# Reading a Binder Interface on a Cupin: Proline 24 and Its Neighbors

Proline 24 is the most distinctive residue of this site. It sits in a short loop of the target, between a helix and a strand, and offers a rigid, greasy surface with no side-chain hydrogen bonding. Around it lie three other kinds of surface: the polar face of the helix (Arg18, Gln19, Glu22), the strand from His27 to Glu31, and a hydrophobic patch made by Val29, Leu41, Leu51 and Leu111, with Arg113 at its side.

The target is a cupin from Neomicrococcus, a member of a family named for its small beta-barrel fold.

Target sequence: MTKQSQEQVDRYIALMERQTSEGPTKHAVHELVRDGQLSQLLVYLAEGGQLSDHPKPPAAALQVLRGTITVAWTGENGVAQQEEIATGDLFVLPNAVHNVSPLGGAACFLLTRVVA

The binder is an 84-residue minibinder made of helices.

Starting binder sequence: SRNFFRELLARLSPKDRPRFLSALRRFYYLYVKAEAGGDDALSFEEDEEMSRAYNIAGAFARYVFGEEDEPFSMRELFRQFAAA

Here is the predicted structure of the unmutated complex.
Amino acid sequence: MTKQSQEQVDRYIALMERQTSEGPTKHAVHELVRDGQLSQLLVYLAEGGQLSDHPKPPAAALQVLRGTITVAWTGENGVAQQEEIATGDLFVLPNAVHNVSPLGGAACFLLTRVVA
Amino acid sequence: SRNFFRELLARLSPKDRPRFLSALRRFYYLYVKAEAGGDDALSFEEDEEMSRAYNIAGAFARYVFGEEDEPFSMRELFRQFAAA
């Protein structure tokens, strides 16, 4: 099992920052871990970026590594819901279509999910 | 002005040239797809592939030019490739 050191993670974040500054998208994704059905992705959001409305995968949670994000969705009663998730916080994604945006600047989070 | 794409091709070994070109072609394909389709054009899998292709092409460029070569830019390298 290969360890991913903090220095390696920081290097990937720096590369994703450069990619988003030069490329057509304001987000970037890097898979750190794939072990059978376990997938862990680094997701970088440049300022002004967004991951638009996505259905929840069967099991997914995130931890913010840098900055702050907002996760927004429509609740079961039709009322708009959102959560602000700061660096270090863990959040289990809602069982609903949701979007993710950076708040106050660029952000990066580790997305852990179970894949098929 | 300076053509980083042609310099890279000339200075890379015959073994490394196809690997560099494959990464650059893949990055270009996904770049065009993302530009045409907007914010959600790419799946997460395609986003990851785009990042990997960017990093591979960049690694070849840094190998040839060194990290101290300030004129180098992935955006300019991409433009020169697209014009070739």
């Amino acid at each position: 099992m290969t360890k991913q050191s903090q220095e390696q993670v920081d290097r990937y974040i720096a590369l994703m920052e450069r990619q988003t500054s030069e490329g057509p998208t304001k987000h970037a994704v890097h898979e750190l871990v794939r072990d059978g059905q376990l997938s862990q992705l680094l997701v970088y959001l440049a300022e002004g970026g967004q991951l638009s409305d996505h259905p929840k995968p069967p099991a997914a949670a995130l931890q913010v590594l840098r900055g702050t994000i907002t996760v927004a969705w429509t609740g079961e009663n039709g009322v708009a819901q959102q959560e602000e998730i700061a660096t270090g916080d863990l959040f289990v994604l809602p069982n609903a279509v949701h979007n993710v945006s950076p708040l106050g600047g660029a952000a990066c989070f580790l997305l852990t999910r179970v894949v098929a | 002005s300076r053509n980083f794409f042609r310099e890279l091709l000339a200075r890379l070994s015959p073994k490394d040239r196809p690997r560099f070109l494959s990464a650059l072609r893949r990055f270009y394909y996904l770049y065009v797809k993302a530009e045409a389709g907007g914010d959600d054009a790419l799946s997460f899998e395609e986003d990851e592939e785009m990042s990997r292709a960017y990093n591979i092409a960049g690694a070849f460029a840094r190998y040839v030019f060194g990290e101290e070569d300030e004129p180098f830019s992935m955006r300019e390298l991409f433009r020169q490739f697209a014009a070739a």

In the starting model, helix 2 of the binder brings Tyr31 and Ala34 to the target's Pro24. Helix 3 supplies most of the rest: Phe44 on the hydrophobic patch, Asp47 at His27, Glu48 by Glu31, Met50 on Pro24, Ser51 at Gln19 and Val29, and Tyr54 on the target's helix. Asp40, in the loop between these helices, hydrogen-bonds to Ser52, and Arg75 on helix 4 reaches the end of the target's helix.

All structures and binding effects described here are computed, not measured. Each step changes the current template, which is replaced only when a mutation improves on it.

## The target's helix and the Ser52 loop

The first step is tyrosine 54 to glutamine, on helix 3 of the binder. The mutation is predicted to be deleterious, so the template stays as it is. Tyr54 lies across the target's Arg18 and Gln19 and hydrogen-bonds to Glu22. Gln54 keeps only a marginal contact with Gln19. Nearby, the binder's Met50 comes away from Pro24 and Ser51 loses its bond to Gln19, while Glu48 gains a salt bridge with Arg113. A likely reason for the loss is that glutamine has no aromatic ring to cover this part of the helix.

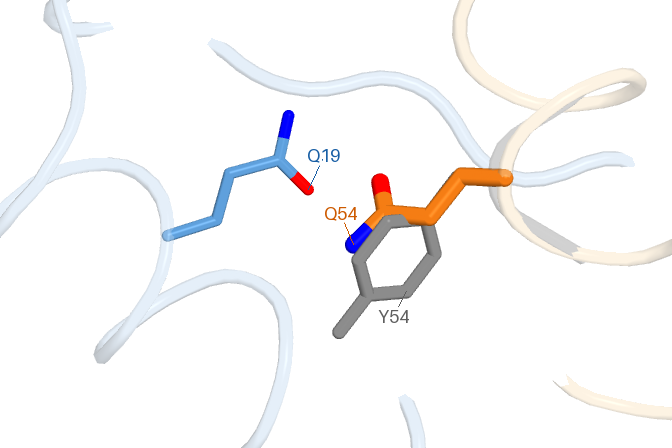
Close-up of tyrosine 54 to glutamine with the target's Gln19; the old side chain is gray, the new one orange and the target residue blue. Each close-up shows one of several predicted models, with close polar atoms joined by dashes; the discussion ignores those that don't recur across predictions.

The next step is aspartate 40 to leucine, in the binder's loop. It is predicted to be neutral, and the template is kept. Asp40 hydrogen-bonds to the target's Ser52; Leu40 finds no lasting partner. The whole pose moves a little: the binder's Phe27 now reaches Pro24, Tyr31 trades Gly23 for Thr25, Met50 trades Pro24 for Thr25, and Ala34 lets go of Pro24. The lost hydrogen bond may be offset by these rearrangements, but the contacts do not prove it.

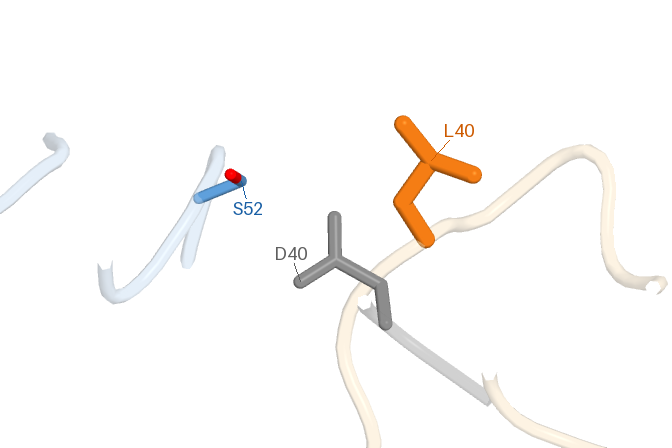
Close-up of aspartate 40 to leucine with the target's Ser52.

## The strand at His27 and Val29

Aspartate 47 to tyrosine changes a helix 3 residue facing the target's strand. The modelled interface deteriorates, and the template is unchanged. Asp47 hydrogen-bonds to His27 and also touches Val29. With Tyr47 the model does not settle on a trustworthy arrangement, so its new contacts cannot be read. One inference is that the small, negatively charged side chain suits the place beside His27, and that tyrosine, large and uncharged, does not replace it.

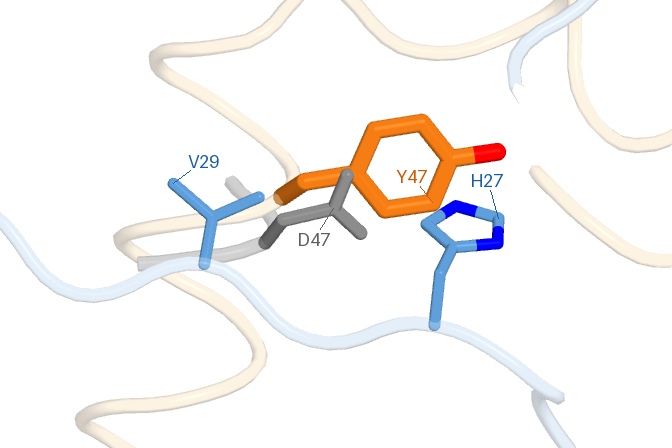
Close-up of aspartate 47 to tyrosine with the target's His27 and Val29.

Serine 51 to threonine is a modest change one helical turn further along. The mutated design is expected to be a stronger binder, and it becomes the new template. Ser51 already hydrogen-bonds to the target's Gln19 and to the backbone of Val29. Thr51 keeps both bonds and adds packing against Val29. Threonine is serine with an extra methyl group, and that added greasy surface plausibly accounts for the gain.

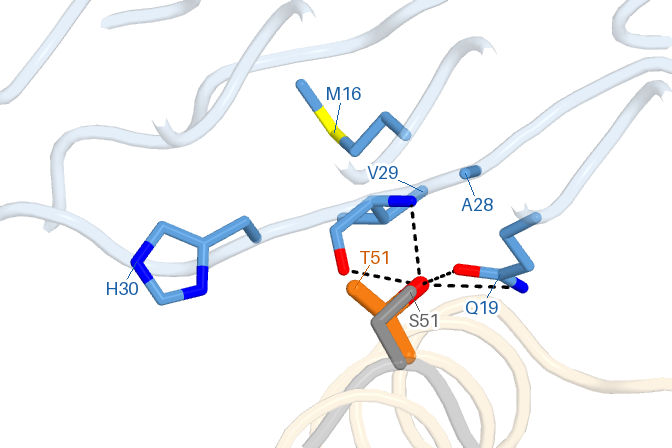
Close-up of serine 51 to threonine with the target's Met16, Gln19, Ala28, Val29 and His30.

## The hydrophobic patch and the strand's edge

From the template carrying Thr51, the next step is phenylalanine 44 to glutamate. Predicted binding is weaker, and the template stays. Phe44, near the start of helix 3, fills the patch formed by the target's Val29, Leu41, Leu51 and Leu111. Glu44 holds on to Leu41 only, and gains a salt bridge with Arg113. The new charge pairing does not make up for the loss, presumably because a charged side chain is poorly suited to a greasy patch.

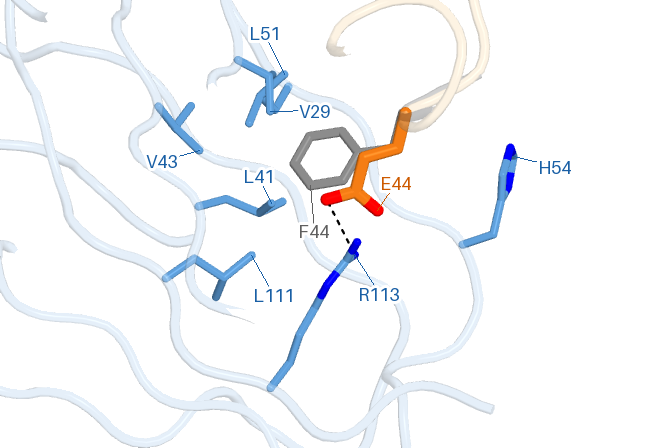
Close-up of phenylalanine 44 to glutamate with the target's Val29, Leu41, Val43, Leu51, His54, Leu111 and Arg113.

Glutamate 48 to histidine sits on the same helix, at the far end of the target's strand. It is predicted to be damaging, and the template is retained. Glu48 lies against Val29 and Glu31. His48 leaves Val29, reaches His30, stays on Glu31 and adds a hydrogen bond to that residue's backbone. On paper this looks like a fair exchange, so the contacts do not explain the result well. The lost contact with Val29 is one candidate.

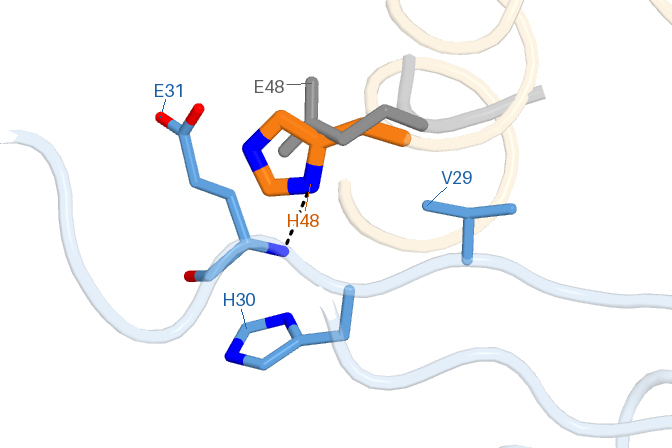
Close-up of glutamate 48 to histidine with the target's Val29, His30 and Glu31.

## The target's helix again

Asparagine 55 to lysine lies toward the end of helix 3, over the target's helix. The mutation is predicted to be tolerated, with no real change in binding, and the template is not replaced. Asn55 packs against Leu15. Lys55 keeps that contact and adds packing and a hydrogen bond with Tyr12, while the neighboring Tyr54 of the binder also gains Leu15. At the same time, the binder's Thr51 loses its packing on Val29. The gain and the loss may roughly cancel.

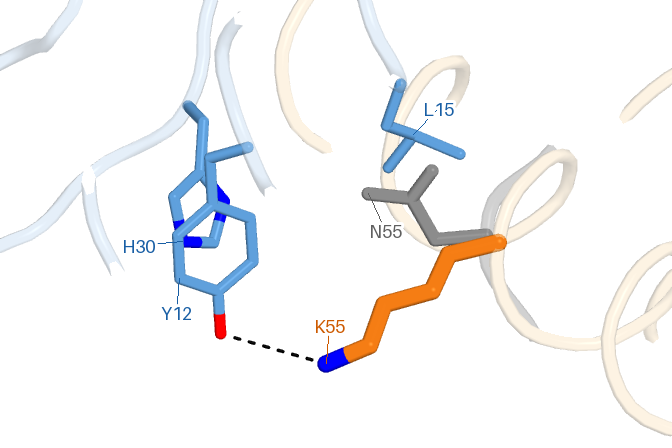
Close-up of asparagine 55 to lysine with the target's Tyr12, Leu15 and His30.

Tyrosine 54 to glutamate returns to the residue that lies across Arg18 and Gln19. This variant is expected to be a much weaker binder, and the template stands. Glu54 packs on and hydrogen-bonds to Gln19, but it gives up Arg18 and the hydrogen bond to the target's Glu22. The binder's Met50 also loses Pro24. Its Arg62 is no longer close to the like-charged Arg18, yet that relief does not rescue the design. As with glutamine, the aromatic ring is gone, which is the simplest shared explanation.

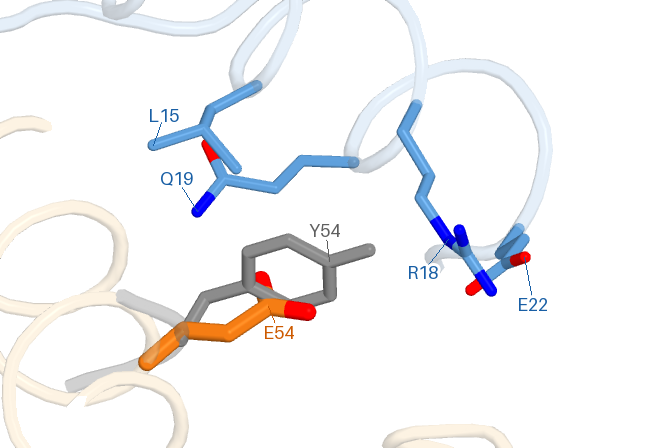
Close-up of tyrosine 54 to glutamate with the target's Leu15, Arg18, Gln19 and Glu22.

## His27 and the hydrophobic patch

Aspartate 47 to asparagine is nearly the smallest change possible at this position. Even so, it is predicted to be strongly deleterious, and the template does not change. Asn47 still hydrogen-bonds to the target's His27 and still packs on His27 and Val29. Elsewhere, the binder's Glu35 gains Pro24 and Arg75 gains a bond to the backbone of Ser21. The listed contacts therefore give no reason for the drop. What has gone is the negative charge, and this may be what His27 favors.

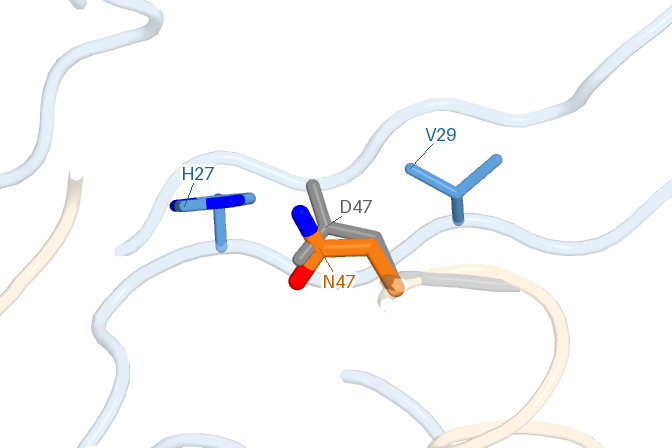
Close-up of aspartate 47 to asparagine with the target's His27 and Val29.

Phenylalanine 44 to asparagine puts a small polar side chain over the hydrophobic patch. The modelled interface deteriorates severely, leaving the template in place. Phe44 covers the target's Val29, Leu41, Leu51 and Leu111, whereas the Asn44 variant has no reliable modelled pose, so its contacts cannot be compared. Asparagine is both smaller and more polar than phenylalanine, and would be expected to leave the patch poorly covered.

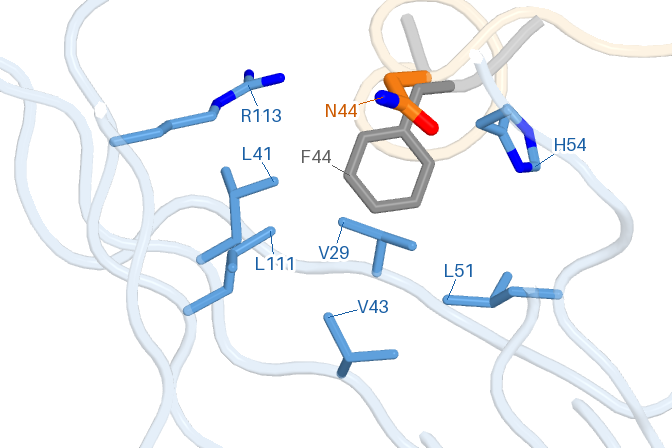
Close-up of phenylalanine 44 to asparagine with the target's Val29, Leu41, Val43, Leu51, His54, Leu111 and Arg113.

## The Pro24 loop

Tyrosine 31 to glutamate changes the main helix 2 residue at the target's loop. Predicted binding is weaker, and the template is kept. Tyr31 packs on Gly23 and Pro24; Glu31 of the binder keeps Pro24 but loses Gly23. Several contacts appear elsewhere: the binder's Glu35 meets Pro24, Asp40 packs on Ser52, and Arg75 bonds to the backbone of Ser21. They do not compensate. Glutamate lacks the broad ring that can lie on glycine and proline, which probably matters here.

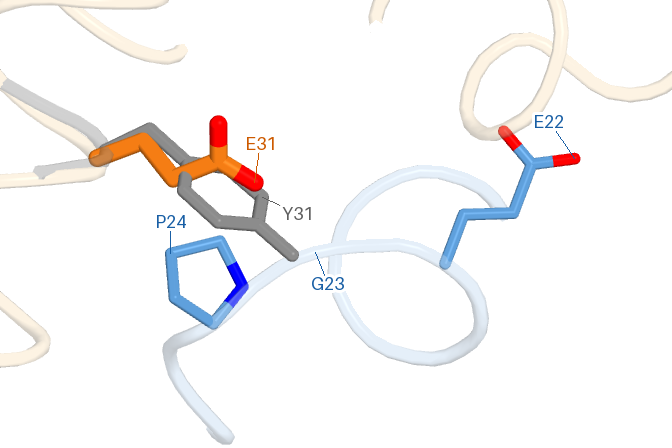
Close-up of tyrosine 31 to glutamate with the target's Glu22, Gly23 and Pro24.

Methionine 50 to glutamate affects the helix 3 residue that shares Pro24 with Tyr31. It is predicted to be highly damaging, and the template is unchanged. Met50 packs on Pro24 with a flexible, greasy side chain. For Glu50 the model gives no dependable pose, so there are no new contacts to interpret. A plausible reason is simple polarity: proline's side chain offers nothing for a negative charge to pair with.

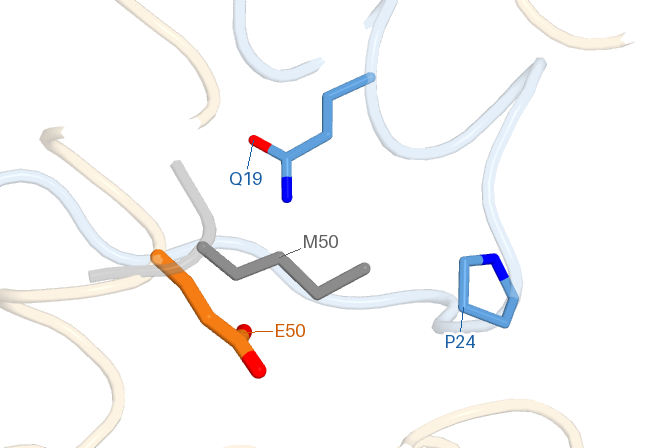
Close-up of methionine 50 to glutamate, with the variant laid onto the earlier design's pose, and the target's Gln19 and Pro24.

## Between His27 and Pro24

Aspartate 47 to methionine places a greasy side chain by the strand. The variant is expected to be a weaker binder, so the template remains. Met47 still packs on the target's His27 and Val29 and even adds Leu51, but the hydrogen bond to His27 is lost. The binder's Ala34 also comes off Pro24. More greasy contact does not pay here. Like tyrosine and asparagine, methionine lacks aspartate's negative charge, the one feature whose loss all three share.

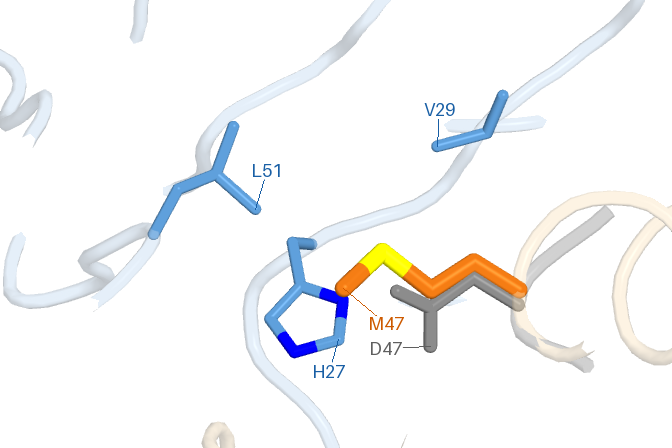
Close-up of aspartate 47 to methionine with the target's His27, Val29 and Leu51.

Tyrosine 31 to valine keeps helix 2 greasy at the loop but shortens the side chain. It is predicted to be strongly deleterious, and the template is not replaced. Val31 touches Pro24 but no longer Gly23. Two other binder contacts vanish: Asp40's hydrogen bond to Ser52 and Met50's packing on Pro24. Arg75 gains a bond to the backbone of Ser21. Since valine is hydrophobic, greasiness alone seems insufficient; the size and ring of tyrosine are the likelier assets.

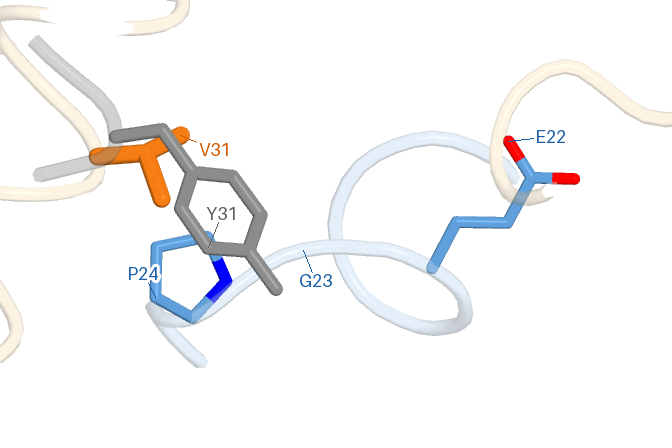
Close-up of tyrosine 31 to valine with the target's Glu22, Gly23 and Pro24.

Methionine 50 to phenylalanine exchanges one greasy side chain for an aromatic one. The modelled interface improves, and this design, carrying Thr51 and Phe50, is the new template. Phe50 rests on Pro24 just as Met50 does. In addition, the binder's Phe44 now reaches Arg113, and the backbone of Arg75 hydrogen-bonds to Glu22. Aromatic rings often pack well on proline, which may explain part of the gain, although the contacts elsewhere could contribute too.

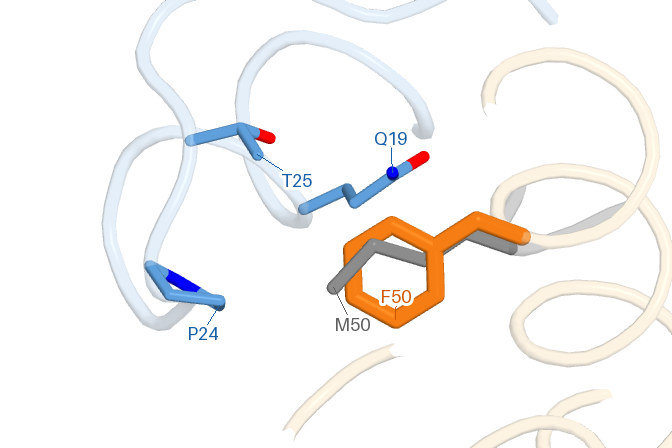
Close-up of methionine 50 to phenylalanine with the target's Gln19, Pro24 and Thr25.

## The hydrophobic patch beside Arg113

Phenylalanine 44 to glutamate is now made in the template with Phe50. Predicted binding is much weaker, and the template holds. Phe44 here packs on the target's Val29, Leu41, Leu51, Leu111 and Arg113. Glu44 keeps only Arg113, through a salt bridge, and loses all four hydrophobic partners. The binder's Tyr54 also stops packing on Glu22. As in the Thr51 template, one salt bridge appears to be poor payment for an uncovered greasy patch.

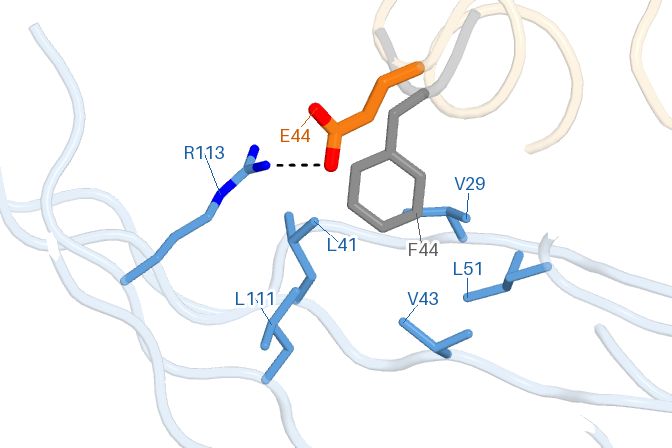
Close-up of phenylalanine 44 to glutamate with the target's Val29, Leu41, Val43, Leu51, Leu111 and Arg113.

## The whole interface

The best design is therefore the starting binder with two mutations, serine 51 to threonine and methionine 50 to phenylalanine. It is predicted to bind far more strongly than the start, and its modelled interface is a confident one.

Final binder sequence: SRNFFRELLARLSPKDRPRFLSALRRFYYLYVKAEAGGDDALSFEEDEEFTRAYNIAGAFARYVFGEEDEPFSMRELFRQFAAA

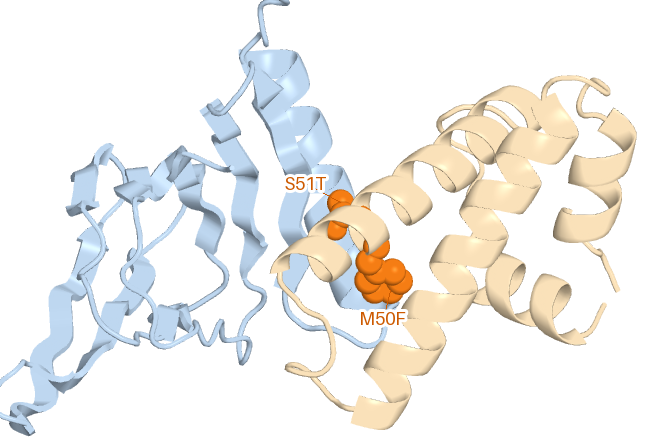
The whole final complex, with the target in pale blue, the binder in pale orange, and the side chains that differ from the start as orange spheres.

## What this target wants from a binder

The predictions favor aromatic side chains around the target's Pro24. Tyrosine at binder position 31 outperforms glutamate and valine, and at position 50 phenylalanine is preferred to methionine, with glutamate far behind. A large ring at each position is the safest reading.

At position 44, the hydrophobic patch calls for phenylalanine. Asparagine and glutamate both fail to match it, and a salt bridge with Arg113 does not rescue glutamate in either template.

At position 47, beside His27, aspartate is favored over tyrosine, asparagine and methionine. Its negative charge is the likely asset, though this remains an inference. At position 51, threonine combines hydrogen bonds to Gln19 and the Val29 backbone with a little greasy packing, and is preferred to serine. At position 54, tyrosine serves the target's helix better than glutamine or glutamate, so a ring with a polar end looks suitable there.

Other positions teach less. Glutamate 48 is better than histidine for reasons that stay unclear. Positions 40 and 55 tolerate the one change tried at each, which suggests room for variation. In the final model, the binder's Asp39 also bonds to His27 and the Lys26 backbone, and Glu67 pairs with Arg11, but neither has been varied. Arg62 sits near the like-charged Arg11 and Arg18, a possible weakness that is equally untested.

What to avoid, then, is charge over the hydrophobic patch or at position 50, loss of the rings at positions 31 and 54, and loss of the acid facing His27. A new contact is not a gain in itself: several variants here acquire one and are still predicted to bind less well.